Client: What surface does my minibinder cover? The target is a DUF3168 domain-containing protein from Blastococcus: MISSALLQYLDSIGIVVYGRTGNDAFLEDLPDQPVAAVAAFTRPGGADTDGGHGYDEPAVQFLVRGNKANPATPGRARAGYTRAVAIRDALHGLSGVTIAEGTDDEVYVVQCLATQSEPTNIGDDPDDRPRWSVPFRLEVYRPTALRP

The starting binder is: NNASGDNAGMSPSERKKLYRGARRLAKHFKSQKKVRNSPRGREAIREFERLIDSGTLTDADVDRFHREERAVRRQ

This is the structural model for those sequences.
Amino acid sequence: MISSALLQYLDSIGIVVYGRTGNDAFLEDLPDQPVAAVAAFTRPGGADTDGGHGYDEPAVQFLVRGNKANPATPGRARAGYTRAVAIRDALHGLSGVTIAEGTDDEVYVVQCLATQSEPTNIGDDPDDRPRWSVPFRLEVYRPTALRP
Amino acid sequence: NNASGDNAGMSPSERKKLYRGARRLAKHFKSQKKVRNSPRGREAIREFERLIDSGTLTDADVDRFHREERAVRRQ
Repeated sequence: MISSALLQYLDSIGIVVYGRTGNDAFLEDLPDQPVAAVAAFTRPGGADTDGGHGYDEPAVQFLVRGNKANPATPGRARAGYTRAVAIRDALHGLSGVTIAEGTDDEVYVVQCLATQSEPTNIGDDPDDRPRWSVPFRLEVYRPTALRP
Repeated sequence: NNASGDNAGMSPSERKKLYRGARRLAKHFKSQKKVRNSPRGREAIREFERLIDSGTLTDADVDRFHREERAVRRQ
């Protein structure tokens, strides 16, 4: 799953904590806790939905929620923005790498491109926690041995 | 199911996907300075494009090309 593979990559470079104690990154869900959190969602938008023959063009959206009370985040209105930028900058232009290697999510990234120049503020949630959207379009390859 | 991985039972739509993906991979690998500056990389690209142009490409050929690219990048 491409969204899981990307979260594993972001964990490996220290931007999120995913799939282990202290996790603040989540697959296909943005839970109420922790307050500062990241979620990755696979979105419709590929040119071909079945991905046939290992090449696919998936779309992934990251939602980044800020904590206004977090002392490491200057400017309460922009809580979470710095992390959203870090995610964008880490993934934009990612190319020629295998991510999530050795897992069921292993995939070769041909190209990963942010579809917006900066994170988009999508408004606070009901608890006044800012949320930022960071969308991407990818080209990926899964060798035959990695396809069911 | 396709136990051999060849394209003998491939629909026109599946064949179109195979060649679209193959052309994108070839373009990507040619854009890599390390790959195109490597004799091994250039030979892998030539063979892969020959298979594309002759219309004989299979899933196994794409897997092999991917393995060659990874091997060149690790040098």

Consultant: It covers tyrosine-bearing strands and neighbouring loops, one of them acidic. Binder helices 1 and 4 meet target Y108 and Y141, and helix 1 also reaches target D48, D50, E57 and E139. Every structure and binding effect discussed here is computed, not measured.

Client: The first round edits the binder with F29I. F29, in helix 1, rests against target Y108. Does the variant bind more tightly?

Consultant: No, less tightly by prediction, so the start remains the working design. No reliable pose emerges; isoleucine probably cannot replace the ring's broad contact.

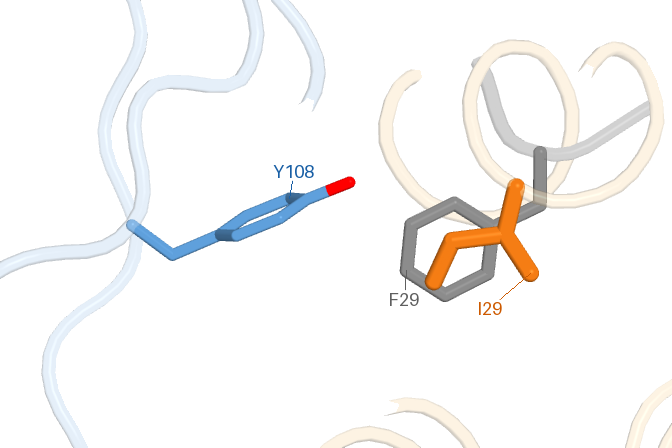
F29I beside target Y108, with the old side chain gray, the new one orange and target residues blue. The close-ups each come from a single predicted structure, whose polar contacts are dashed; the text goes by what most predictions agree on, which may be fewer bonds.

Client: E69F replaces a helix 4 glutamate that hydrogen-bonds to target Y108. What happens to complex formation?

Consultant: It is predicted to be favoured, and E69F is kept. F69 makes no lasting target contact, but binder R70 and R73 now engage target Y108, and R70 bonds to target T98. Some packing against target H53 and S95 goes. The benefit may be indirect, through rearranged neighbours.

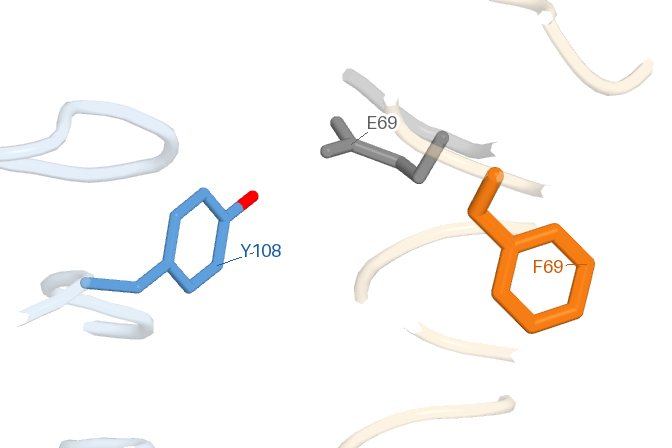
E69F beside target Y108.

Client: R24 lies against target Y55 and pairs with E139; R70 touches target T98 and Y108. Is R24W/R70K a gain or a loss?

Consultant: A large predicted loss, with no dependable pose. Tryptophan cannot keep the salt bridge and lysine has fewer hydrogen-bonding options, so either could contribute.

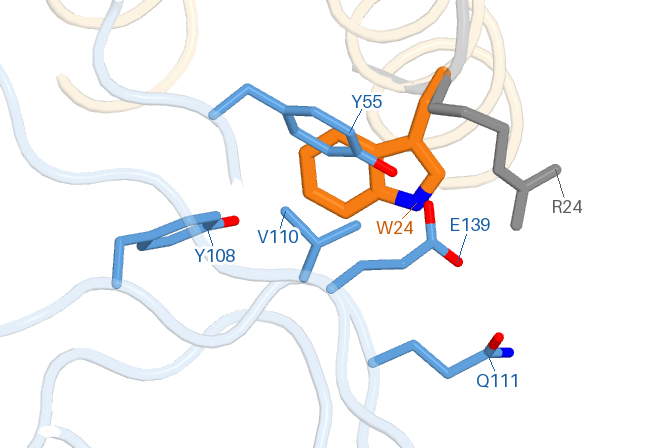
R24W overlaid on the earlier pose, near target Y55 and E139.

Client: D63, in helix 4, contacts target Y141, P143 and T144 and forms a salt bridge with R147. Is D63K worse at binding?

Consultant: Yes, far worse in the prediction, and its placement is uncertain. Lysine probably repels target R147.

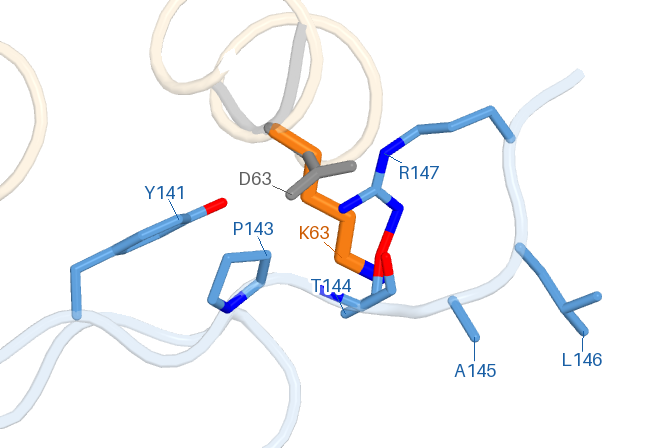
D63K overlaid on the earlier pose, near target T144 and R147.

Client: K17 touches target D48 and T49, while R73 bonds to target G96 and Y108. Does K17E/R73M tighten binding?

Consultant: No, predicted binding is much weaker, without a settled pose. Glutamate would face an acidic loop and methionine forfeits arginine's hydrogen bonds, but their effects cannot be separated.

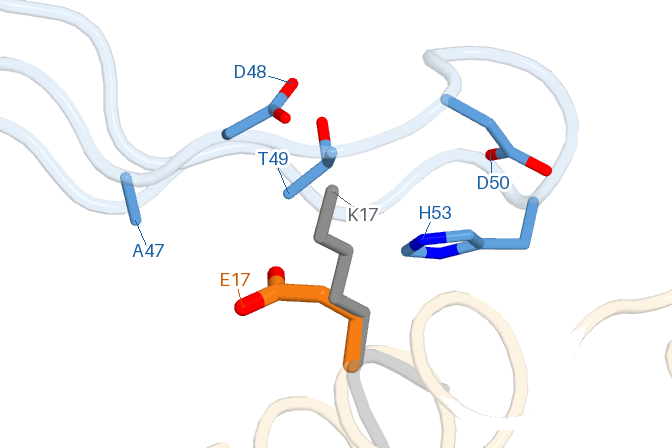
K17E overlaid on the earlier pose, near target D48 and D50.

Client: H28, in helix 1, hydrogen-bonds to target Y108 and nestles against it and V110. How does H28I affect complex formation?

Consultant: It is predicted to be strongly disfavoured, with no trustworthy pose. The site seems to need histidine's flat, polar ring more than greasy bulk.

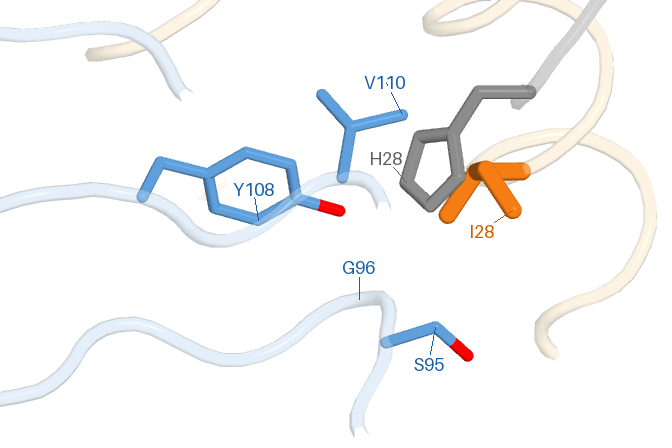
H28I beside target Y108 and V110.

Client: Would E14A/A60V/H66E be a gain or a loss? E14 and A60 lack steady contacts; H66 leans on target Y108 and Y141.

Consultant: A heavy computed loss, leaving no clear pose. I suspect the charge placed against two tyrosines, though H66E is not tested alone.

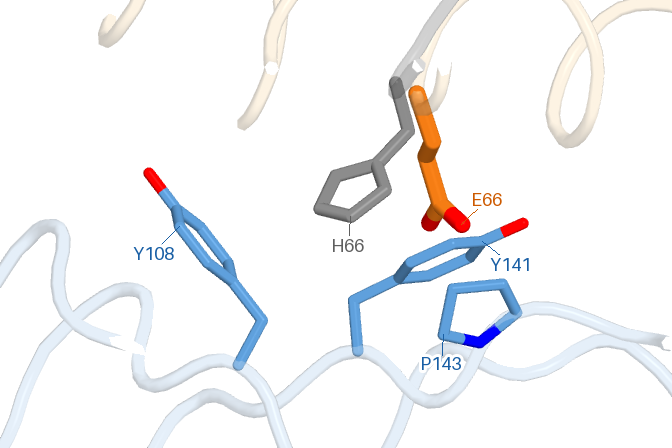
H66E overlaid on the earlier pose, near target Y108 and Y141.

Client: G21 grazes target Y55, and H28 and R70 both contact target Y108. Is G21F/H28N/R70E worse than the working design?

Consultant: Yes, it is predicted to be far worse and cannot be placed reliably. Crowding at 21, the missing ring at 28 or the reversed charge at 70 could each matter.

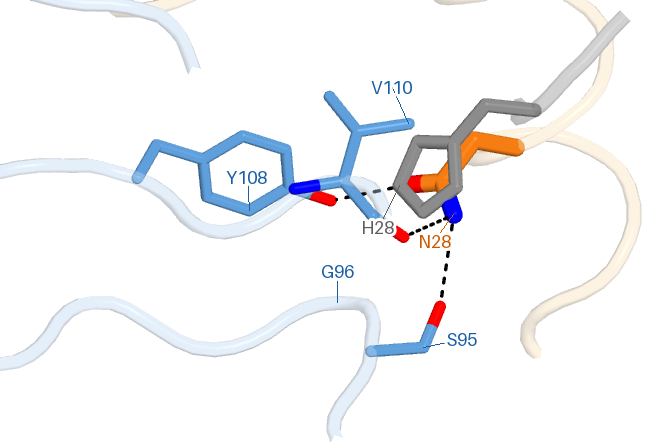
H28N beside target Y108 and V110.

Client: Loop residue D6 has no steady partner, K17 meets target D48 and T49, and R73 meets target G96 and Y108. Does D6R/K17R/R73Q bind more tightly?

Consultant: Yes, by prediction, and all three edits carry forward. R6 stays unengaged, R17 forms a salt bridge with target D50, and Q73 keeps a bond to target Y108. Binder R74 also pairs with target E101. Better charge pairing is plausible, but no single edit earns the credit.

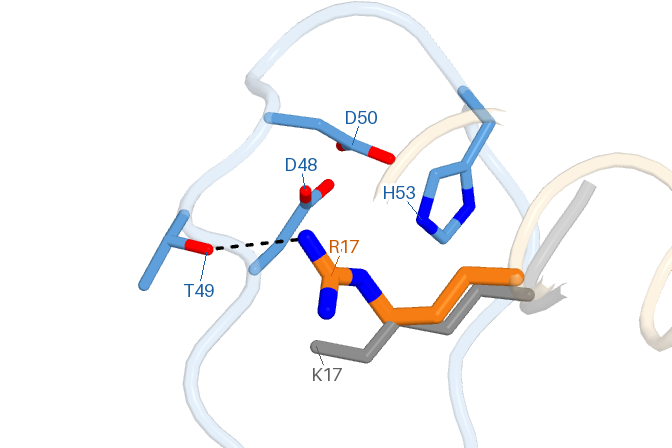
K17R beside target D48, T49 and D50.

Client: R70 still bonds to target T98 and lies on Y108. What does R70V do to complex formation?

Consultant: The prediction favours it, so it joins the working design. V70 keeps the packing without the hydrogen bond, and binder D63 gains bonds to target T144. A compact nonpolar group apparently suits this tyrosine.

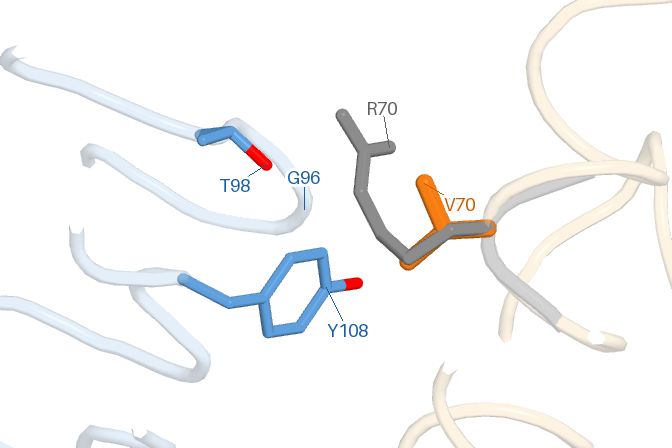
R70V beside target T98 and Y108.

Client: R24 pairs with target E139, D63 bonds to target Y141 and T144, and Q73 to target Y108. Is R24H/D63L/Q73F a gain or a loss?

Consultant: A large modelled loss, with no convincing pose. Removing polar links from both helices at once may be too much.

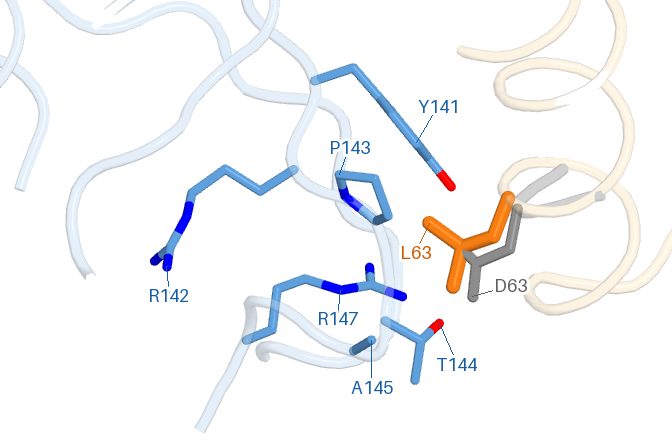
D63L overlaid on the earlier pose, near target Y141, T144 and R147.

Client: L18 brushes target H53, D59 bonds to it, and R24 contacts target Y55 and E139. Is L18R/R24L/D59T worse?

Consultant: Yes, predicted binding is worse. R18 only skims target D50 and H53, while T59 bonds to the backbone of target G52. L24 still covers target Y55 but loses the salt bridge, a likely though unproven cause.

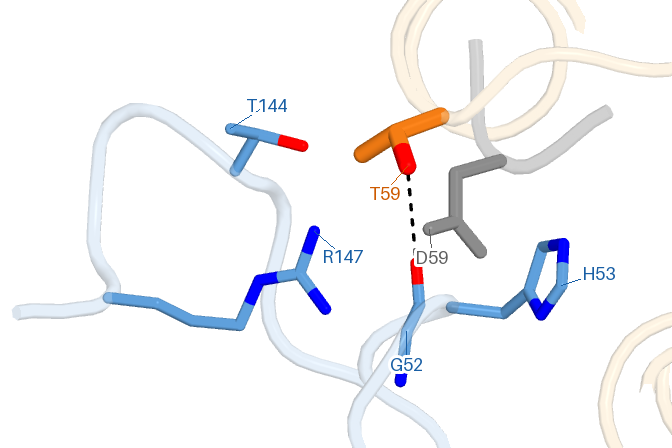
D59T beside target G52, H53 and T144.

Client: V62, in helix 4, sits against target Y141. Does V62T bind more tightly?

Consultant: No, about as tightly in the prediction, so valine stays. Threonine keeps the contact, presumably because its shape is similar.

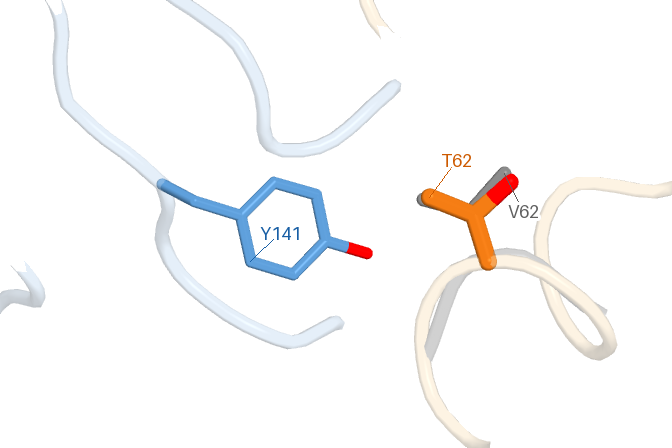
V62T beside target Y141.

Client: D63 bonds to target Y141 and T144 and pairs with R147. How does D63W affect complex formation?

Consultant: It is predicted to leave it about unchanged and is not kept. W63 retains the backbone bond to target Y141 and packing against P143. Aspartate thus looks replaceable here, which suggests lysine's trouble is its charge.

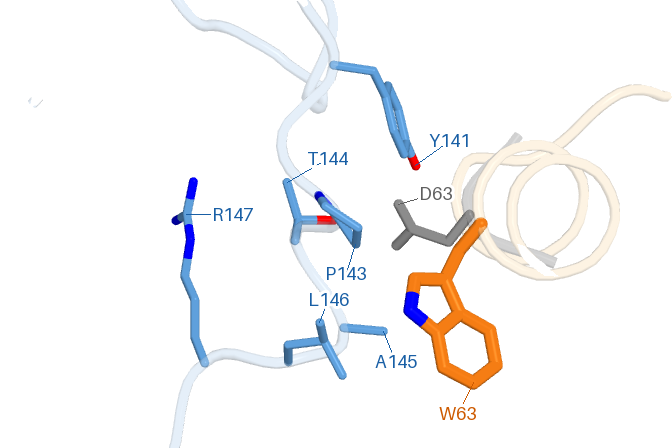
D63W beside target Y141, P143 and R147.

Client: D59 bonds to target H53, and H66 touches target Y108, Y141 and P143. Would D59N/H66F be a gain or a loss?

Consultant: A predicted gain, and both are kept. N59 bonds to target G52's backbone, F66 keeps histidine's partners, and binder R74 gains a bond to target T98. Phenylalanine may suit that ring-lined patch better, though either edit could be responsible.

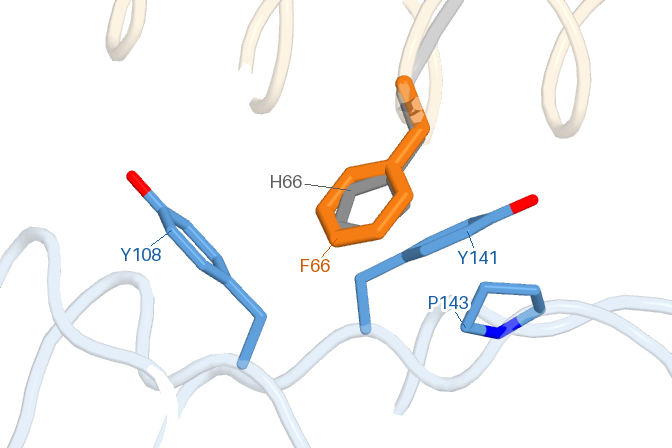
H66F beside target Y108, Y141 and P143.

Client: E14 sits near target D50 and R67 near target R147, both like-charge pairs, while N59 bonds to target G52. Is E14D/N59T/R67M worse?

Consultant: No, it is computed to be about equivalent, and the working design stands. D14 grazes target G51, T59 rests on target H53, and M67 brushes target P143. Any relief from repulsion seems small or offset.

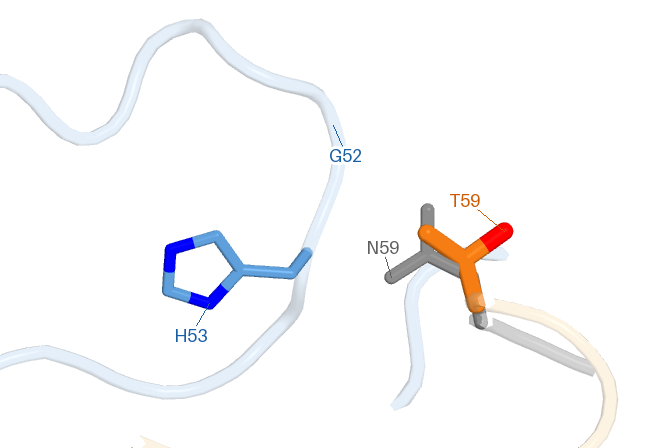
N59T beside target G52 and H53.

Client: Does N59S, changing the side chain bonded to target G52's backbone, tighten binding?

Consultant: No, expected binding is much the same, so N59 stays. Serine makes the same bond, suggesting a small polar group suffices.

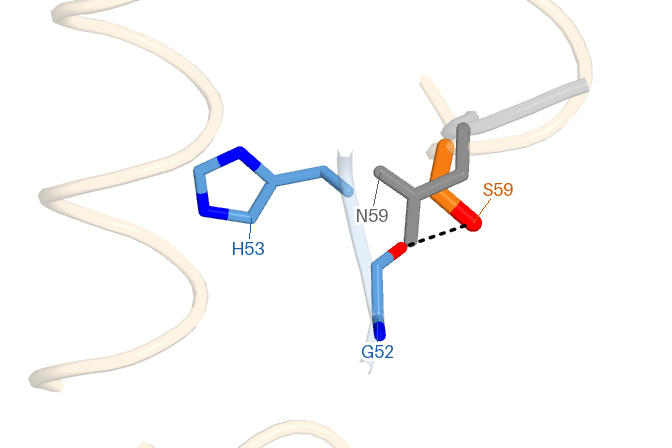
N59S beside target G52 and H53.

Client: E14M removes the negative charge near target D50. What happens to complex formation?

Consultant: It is predicted to be essentially unaffected, so E14 stays. M14 hardly reaches target G51; this position probably contributes little.

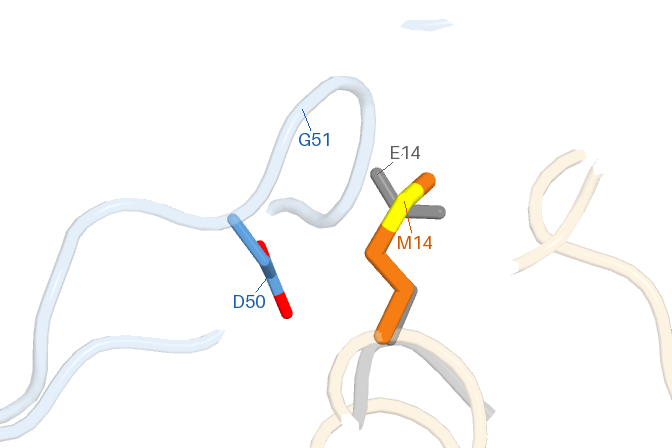
E14M beside target D50 and G51.

Client: H28 still contacts target Y108 and V110. In this working design, is H28I a gain or a loss?

Consultant: Again a large predicted loss, with no reliable pose. The gains elsewhere apparently cannot compensate for losing this histidine.

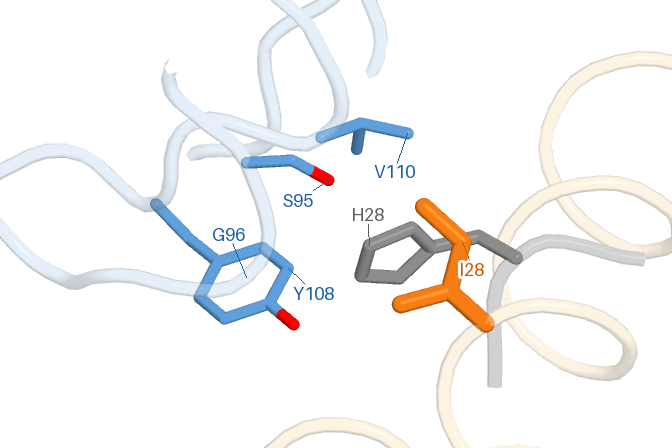
H28I beside target Y108 and V110.

Client: Which design comes out best, and what does this target want?

Consultant: The best carries D6R/K17R/D59N/H66F/E69F/R70V/R73Q. It has a confidently modelled interface and is predicted to bind far better than the start: NNASGRNAGMSPSERKRLYRGARRLAKHFKSQKKVRNSPRGREAIREFERLIDSGTLTNADVDRFFREFVAVQRQ

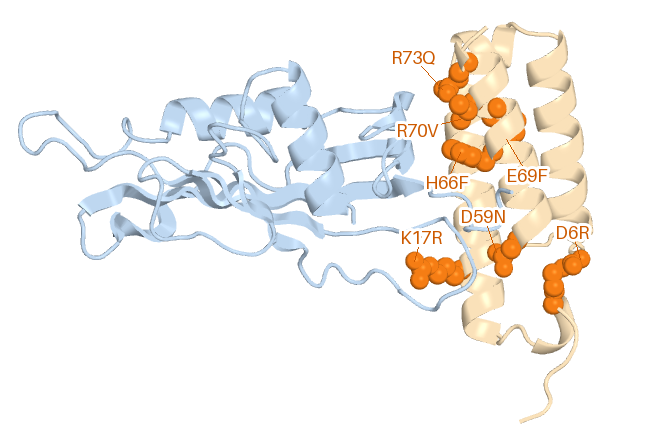
The final complex, with the target pale blue, the binder pale orange and side chains that differ from the start as orange spheres.

The predictions favour close packing around target Y108 and Y141, supplied by binder L25, H28, F29, V62, F66 and V70. Single edits support histidine at 28, an aromatic ring at 29 and compact valine at 70, while 62 accepts valine or threonine. Phenylalanine is preferred to glutamate at 69, apparently indirectly.

Around that core, they favour positive side chains facing the target's acids: binder R17 near target D48 and D50, and binder R24 at target E139, though that evidence comes from combined edits. Binder R20 pairs with target E57 but is untested, and binder Q73 hydrogen-bonds to target Y108. Binder positions 14 and 59 look tolerant, and 63 accepts aspartate or tryptophan.

They argue against isoleucine at 28 or 29 and lysine at 63 and, less certainly, against acids at 17, 66 or 70 and giving up arginine at 24.